The target is a MerR family transcriptional regulator from Bacteroidota.

Target sequence: MKIGELSKKTGVSRDTIRFYESRGMLTEVSRPFEWNNYKDYGEQNVKRIQIIKYLQRFSFTLKECKELLDQKDANPNQCVDKNKAFKKKLAIIEKQIKELQETRDALIQLVDN

Starting minibinder sequence: HPKKISKKELKEEIIKVMKETAKKLDKKTREEKAFDYKNQINGMALFFNYELTDEEVDKIMKKANKLAEEEKKKQ

Predicted complex (target, then binder):
Amino acid sequence: MKIGELSKKTGVSRDTIRFYESRGMLTEVSRPFEWNNYKDYGEQNVKRIQIIKYLQRFSFTLKECKELLDQKDANPNQCVDKNKAFKKKLAIIEKQIKELQETRDALIQLVDN
Amino acid sequence: HPKKISKKELKEEIIKVMKETAKKLDKKTREEKAFDYKNQINGMALFFNYELTDEEVDKIMKKANKLAEEEKKKQ
């Protein structure tokens, strides 16, 4: 499909699609004609972009999203321990909450001085 | 060997996630963003190697919106 159709099906901009492509996050991108610059995007890219949008909702970085997609590509039929990735992300978030709480408490001391 | 989440358990988890999003939005905004939320629901299911029908997606959205409204009324 053309980039405009992929954009419509996923609700992401053409610039976002080009960015995902440049980061190696899309698959089956071809140039069917040598005389122009149009690219043909395979249908599975709709599903890949939907997964990326889901993962970003949980504050996964694009780098982390790419790593998870690469793991799925390497093990497409296996029961992957997806809890490991989510538990790791949860631990990072819990550490950040603790650090922000300590920062808040320090600021309270300075303000109430 | 990690436990595989069942399709039923996955749908229940998606409903909880989408309920929290819907609580932050009025009815008009929910309708305007419905396409984006359907894409996110599909993305979550696909990440766990499940595919949802359009009917399943619609039921998830309706239940999440209903639960969000019930919780807003208690505040």

The structures and binding effects described here, however plausible, are computed predictions rather than measurements.

Round 1 makes the change G43Y in helix 2 of the binder, where the glycine only grazes target Q50, I51 and Y54. Predicted affinity is far lower than for the starting design, which remains the parent. No reliable bound structure emerges, but the helix probably lies too close to the target here to admit an aromatic ring.

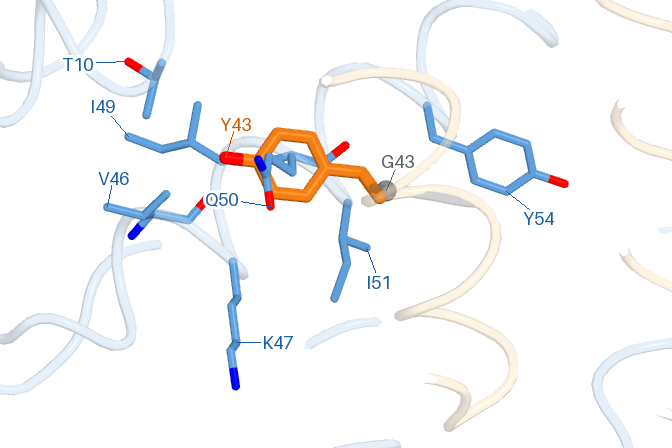
G43Y laid onto the parent's pose near target Q50, I51 and Y54, with the old residue gray, the new one orange and target residues blue. Each close-up shows one of several predicted models, with close polar atoms joined by dashes; the description keeps to bonds found in a majority of the models.

Round 2 tries N49G, at a binder loop residue that hydrogen-bonds to target K72. The variant underperforms the parent in silico and cannot be placed on the target with confidence. Glycine has no amide side chain to make that bond, and it may also loosen the loop.

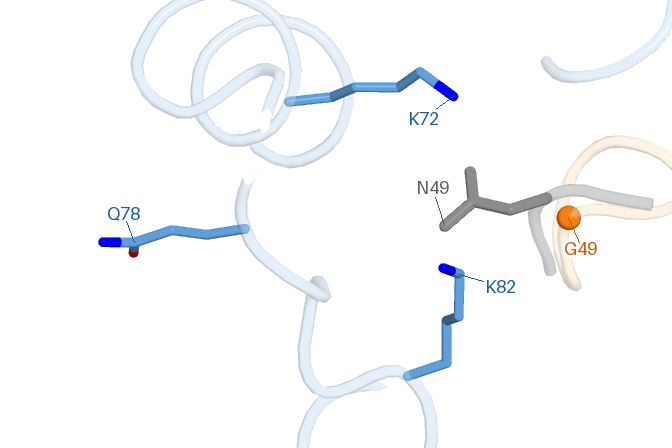
N49G with target K72, Q78 and K82.

In round 3, M44L replaces a helix 2 methionine that rests against target Y54. Predicted affinity is lower, and the binding mode is uncertain. A branched side chain may follow the tyrosine ring less well than flexible methionine does.

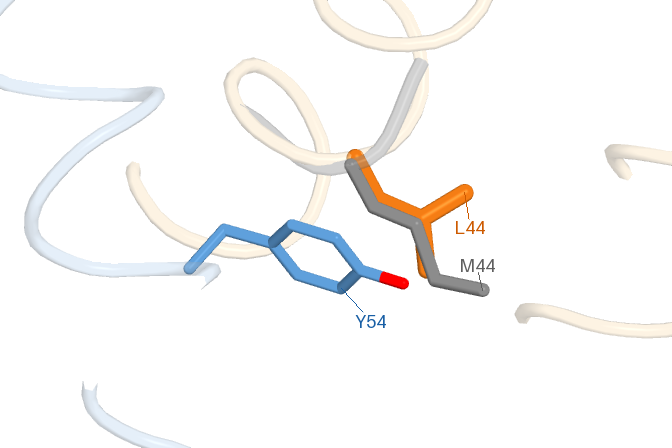
M44L beside target Y54.

Round 4 tests F47M. This helix 2 phenylalanine nestles among target I51, Y54, L55, L68, K72, K82 and F86, with backbone hydrogen bonds to both lysines. Predicted affinity is about the same, and the parent is kept. Methionine touches only target I51, Y54 and K82. Elsewhere, binder N39 trades its hydrogen bond to target Q50 for one to the T10 backbone and meets target K53, while binder Q40 settles against target R57. These gains may offset the reduced packing.

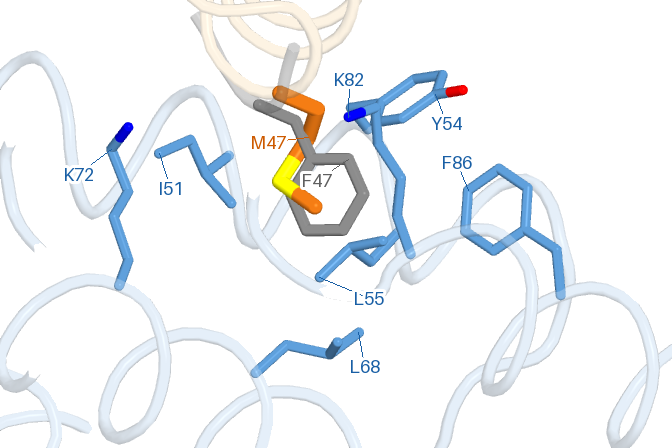
F47M among target I51, Y54, L55, L68, K72, K82 and F86.

Round 5 combines Q40D/F47E, altering the same phenylalanine and a helix 2 glutamine that brushes target Y54 and R57. In silico, the pair underperforms by a wide margin, with no dependable pose. Burying a carboxylate in a largely hydrophobic pocket is a likely cost, although the two changes cannot be judged separately.

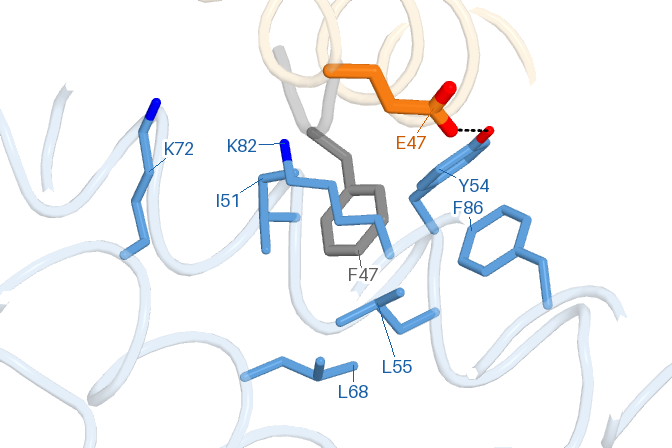
F47E with target I51, Y54, L55 and their neighbours.

Round 6 introduces F48E at the end of helix 2, where the ring leans on target K82 and F86. Predicted affinity is far higher, and this variant becomes the parent. The glutamate forms a salt bridge with target K82, and binder N39 gains a hydrogen bond to the backbone of target T10. Pairing with the lysine's charge appears to be worth more than covering it with a ring.

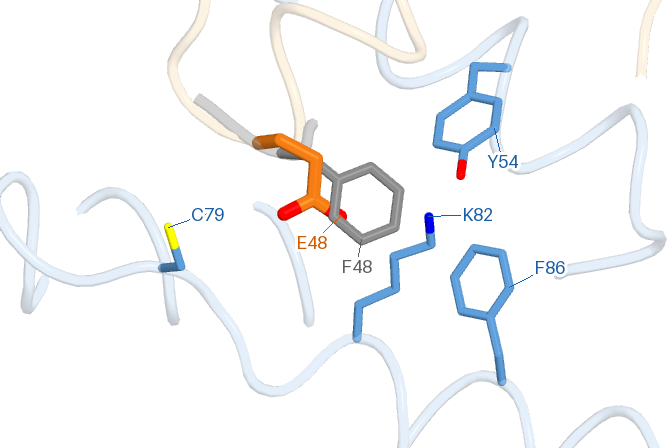
F48E with target Y54, C79, K82 and F86.

In round 7, E48V replaces the glutamate that pairs with target K82. It underperforms the new parent in silico. Valine still touches the lysine but cannot form a salt bridge, which supports the idea that charge matters here.

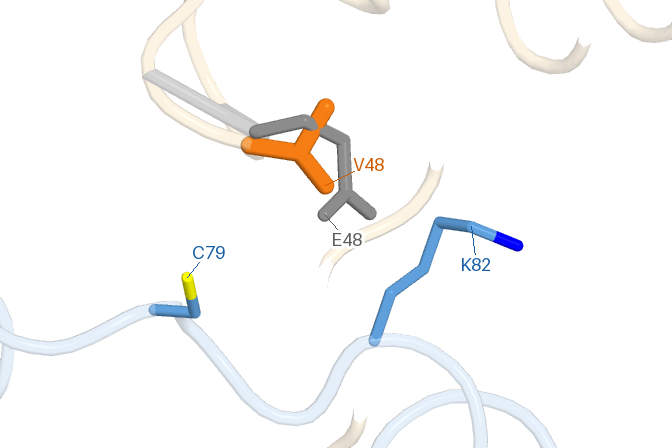
E48V beside target C79 and K82.

Round 8 makes F47L. In this parent the phenylalanine contacts target Y54, L55, L68, K72, V80 and K82, with a backbone hydrogen bond to K72. The result is lower predicted affinity. Leucine reaches only target I51, Y54 and L55, so it seems too short to span the pocket. Target Q50 also loses its hydrogen bond with binder N39 and its packing with binder L46, though it gains contact with binder N42.

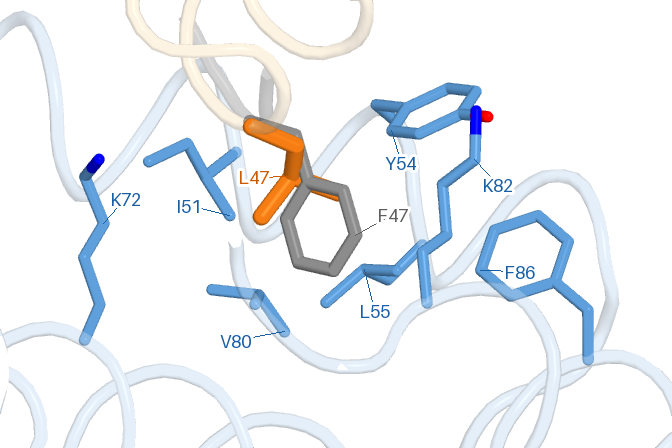
F47L among target I51, Y54, L55, K72, V80 and K82.

Round 9 joins M44I/E48D, at the binder residues that meet target Y54 and K82 respectively. Together they underperform in silico. Isoleucine still touches the tyrosine and aspartate keeps the salt bridge, while binder N39 loses its bond to the target T10 backbone. Such similar contacts do not reveal which change is responsible.

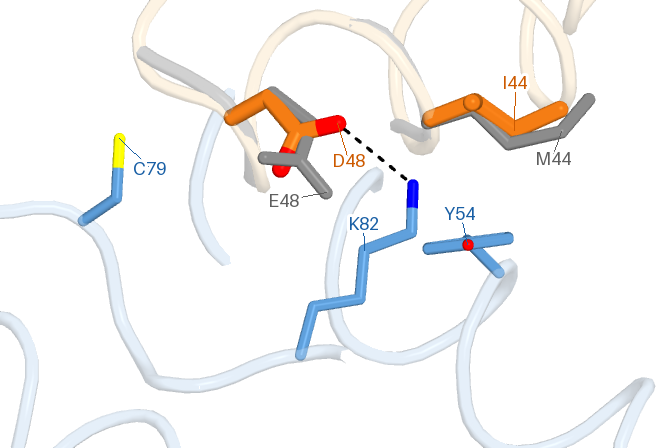
M44I/E48D with target Y54, C79 and K82.

Round 10 tries N42K, at a helix 2 asparagine that scarcely reaches target Q50. The variant outperforms the parent in silico, so N42K is carried forward alongside F48E. Lysine lies against target Q50, plausibly because its longer chain closes the gap. Binder N39 also picks up contact with target K53 while giving up its bond to target T10.

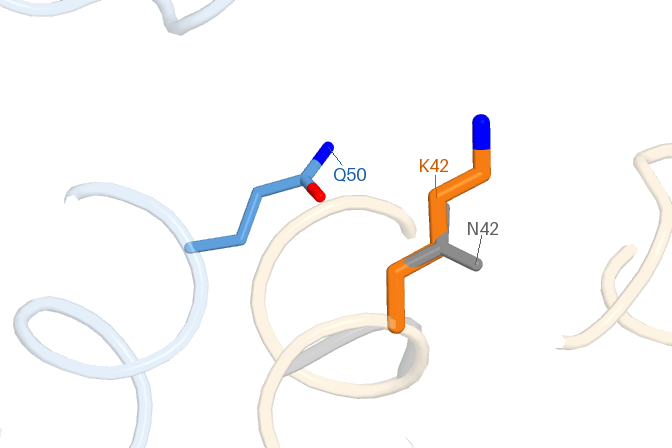
N42K beside target Q50.

With F47V, round 11 returns to the binder ring that stretches from target Y54 and L55 to L68, K72, V80 and K82. Predicted affinity is lower. Valine contacts only target I51, Y54 and K82, and the backbone bond to target K72 is gone. As with leucine, a short, branched side chain probably underfills the pocket.

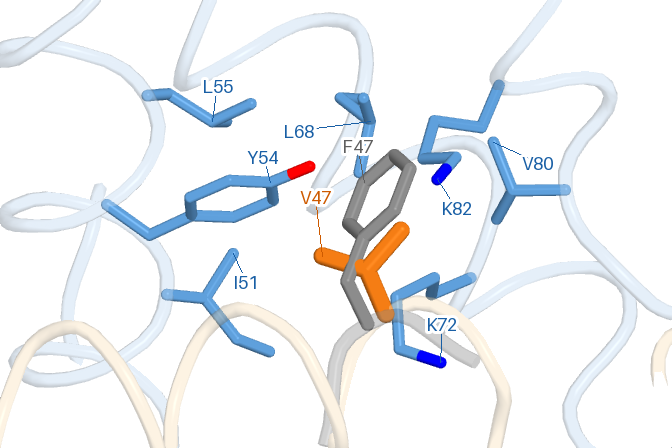
F47V among target I51, Y54, L55, L68, K72, V80 and K82.

Round 12 applies M44I alone to the methionine lying on target Y54. This time predicted affinity is far lower than the parent's. Isoleucine keeps the tyrosine contact, but binder N39 leaves target K53 and binder L46 loses a backbone hydrogen bond to target K72. Branching may shift how the helix sits, which would also fit the result for M44L.

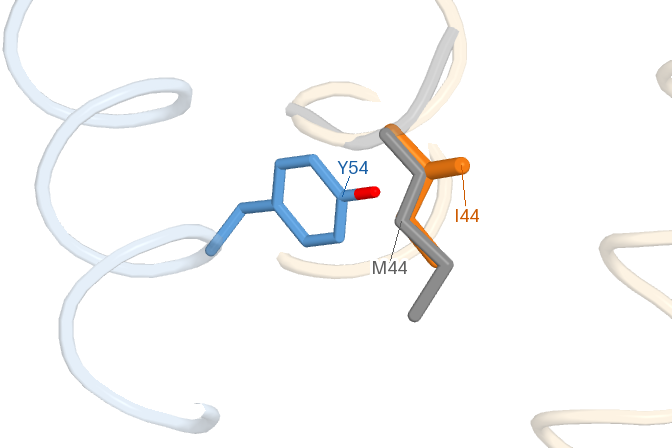
M44I beside target Y54.

In round 13 the change is L46R. This helix 2 leucine sits against target K47, Q50 and I51 and makes the backbone bond to target K72. The variant underperforms in silico. Arginine still touches target K47 and I51 and hydrogen-bonds to Q50, but binder D36 loses its salt bridge with target K53, and binder N39 loses packing with target Q50 and K53. The new bond apparently does not repay these losses, and a positive charge near target K47 may add to the cost.

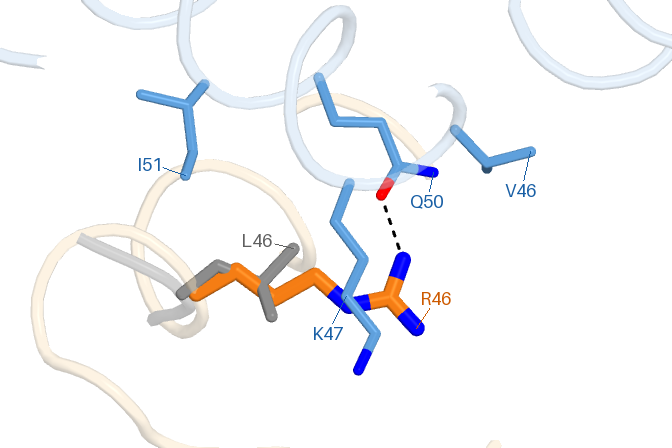
L46R with target V46, K47, Q50 and I51.

Round 14 tests G43Y on the current parent, where the glycine again only skims target Q50, I51 and Y54. Predicted affinity is much lower, and no trustworthy pose is found. The changes adopted since round 1 seem to have made no room for a ring.

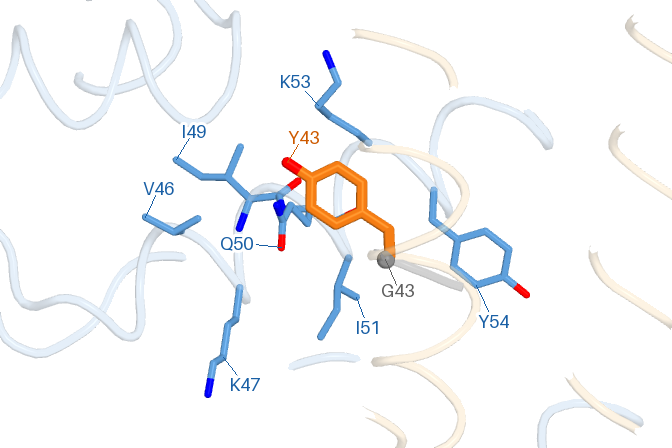
G43Y laid onto the parent's pose near target Q50, I51, K53 and Y54.

Round 15 makes F35N, earlier in helix 2, where the ring covers target K9 and G11. It underperforms the parent in silico. Asparagine holds no lasting contact with the target, and binder N39 slips off target K53. The large ring probably helps anchor this end of the helix.

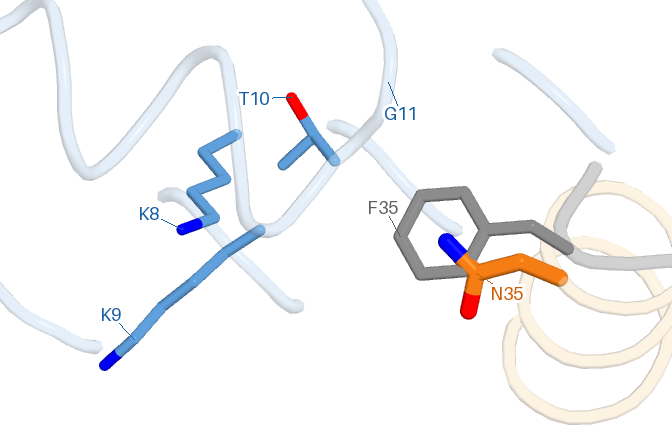
F35N with target K8, K9, T10 and G11.

Round 16 pairs Q40M/E48D. In the parent, the glutamine lies against target R57 and hydrogen-bonds to it, while the glutamate bridges to target K82. Predicted affinity is higher, and both changes are kept. Methionine contacts target Y54 as well as R57, and aspartate rests against target K82 while preserving the salt bridge. Closer packing at either site could explain the gain, so neither change can be credited alone.

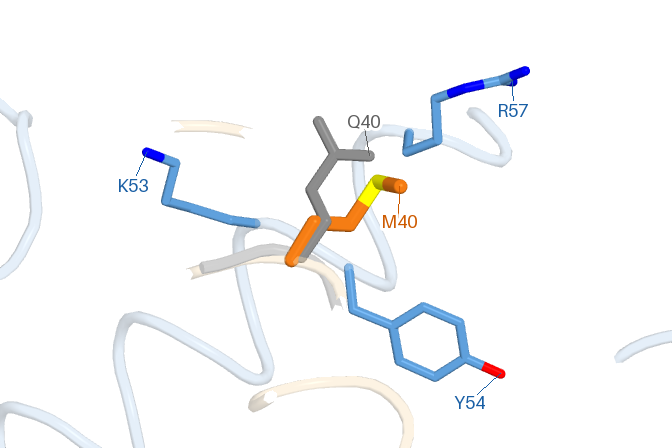
Q40M with target K53, Y54 and R57.

The best design overall carries Q40M/N42K/F48D relative to the start. Its predicted affinity is far higher than the starting design's, and its interface is modelled with confidence.

Final sequence: HPKKISKKELKEEIIKVMKETAKKLDKKTREEKAFDYKNMIKGMALFDNYELTDEEVDKIMKKANKLAEEEKKKQ

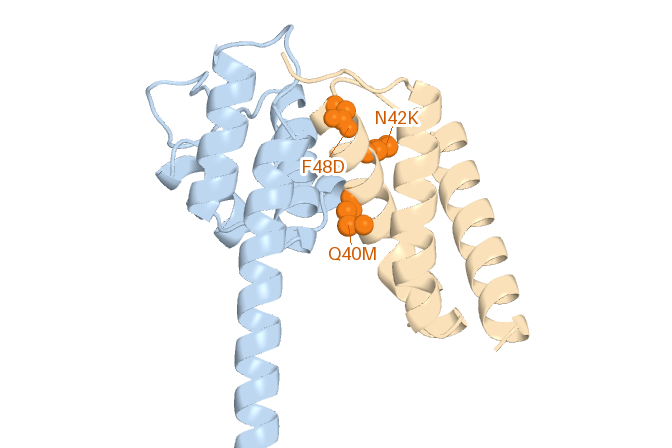
The final complex, with the target pale blue, the binder pale orange and the side chains that differ from the start as orange spheres.

Against this target, the predictions favor a binder whose helix 2 presents a hydrophobic core bordered by polar and acidic residues. Binder position 47 needs a nonpolar side chain with reach, phenylalanine or about equally methionine, for the pocket around target Y54 and L55. Unbranched methionine suits binder position 44, beside target Y54, and glycine at 43 probably allows a close approach. Binder F35, K42 and L46 extend the packing, as does M40, which was tested only together with D48.

Around this core, the target's lysines favor acidic partners. The clearest case is a carboxylate at binder position 48 facing target K82. The modelled interface also pairs binder D36 with target K53 and binder E51 with target K47, though neither was varied, and binder N49 hydrogen-bonds to target K72. On the binder, the predictions argue against a bulky ring at 43, branching at 44, arginine at 46, short branched or probably charged residues at 47, hydrophobic residues at 48, and giving up the ring at 35 or the amide at 49.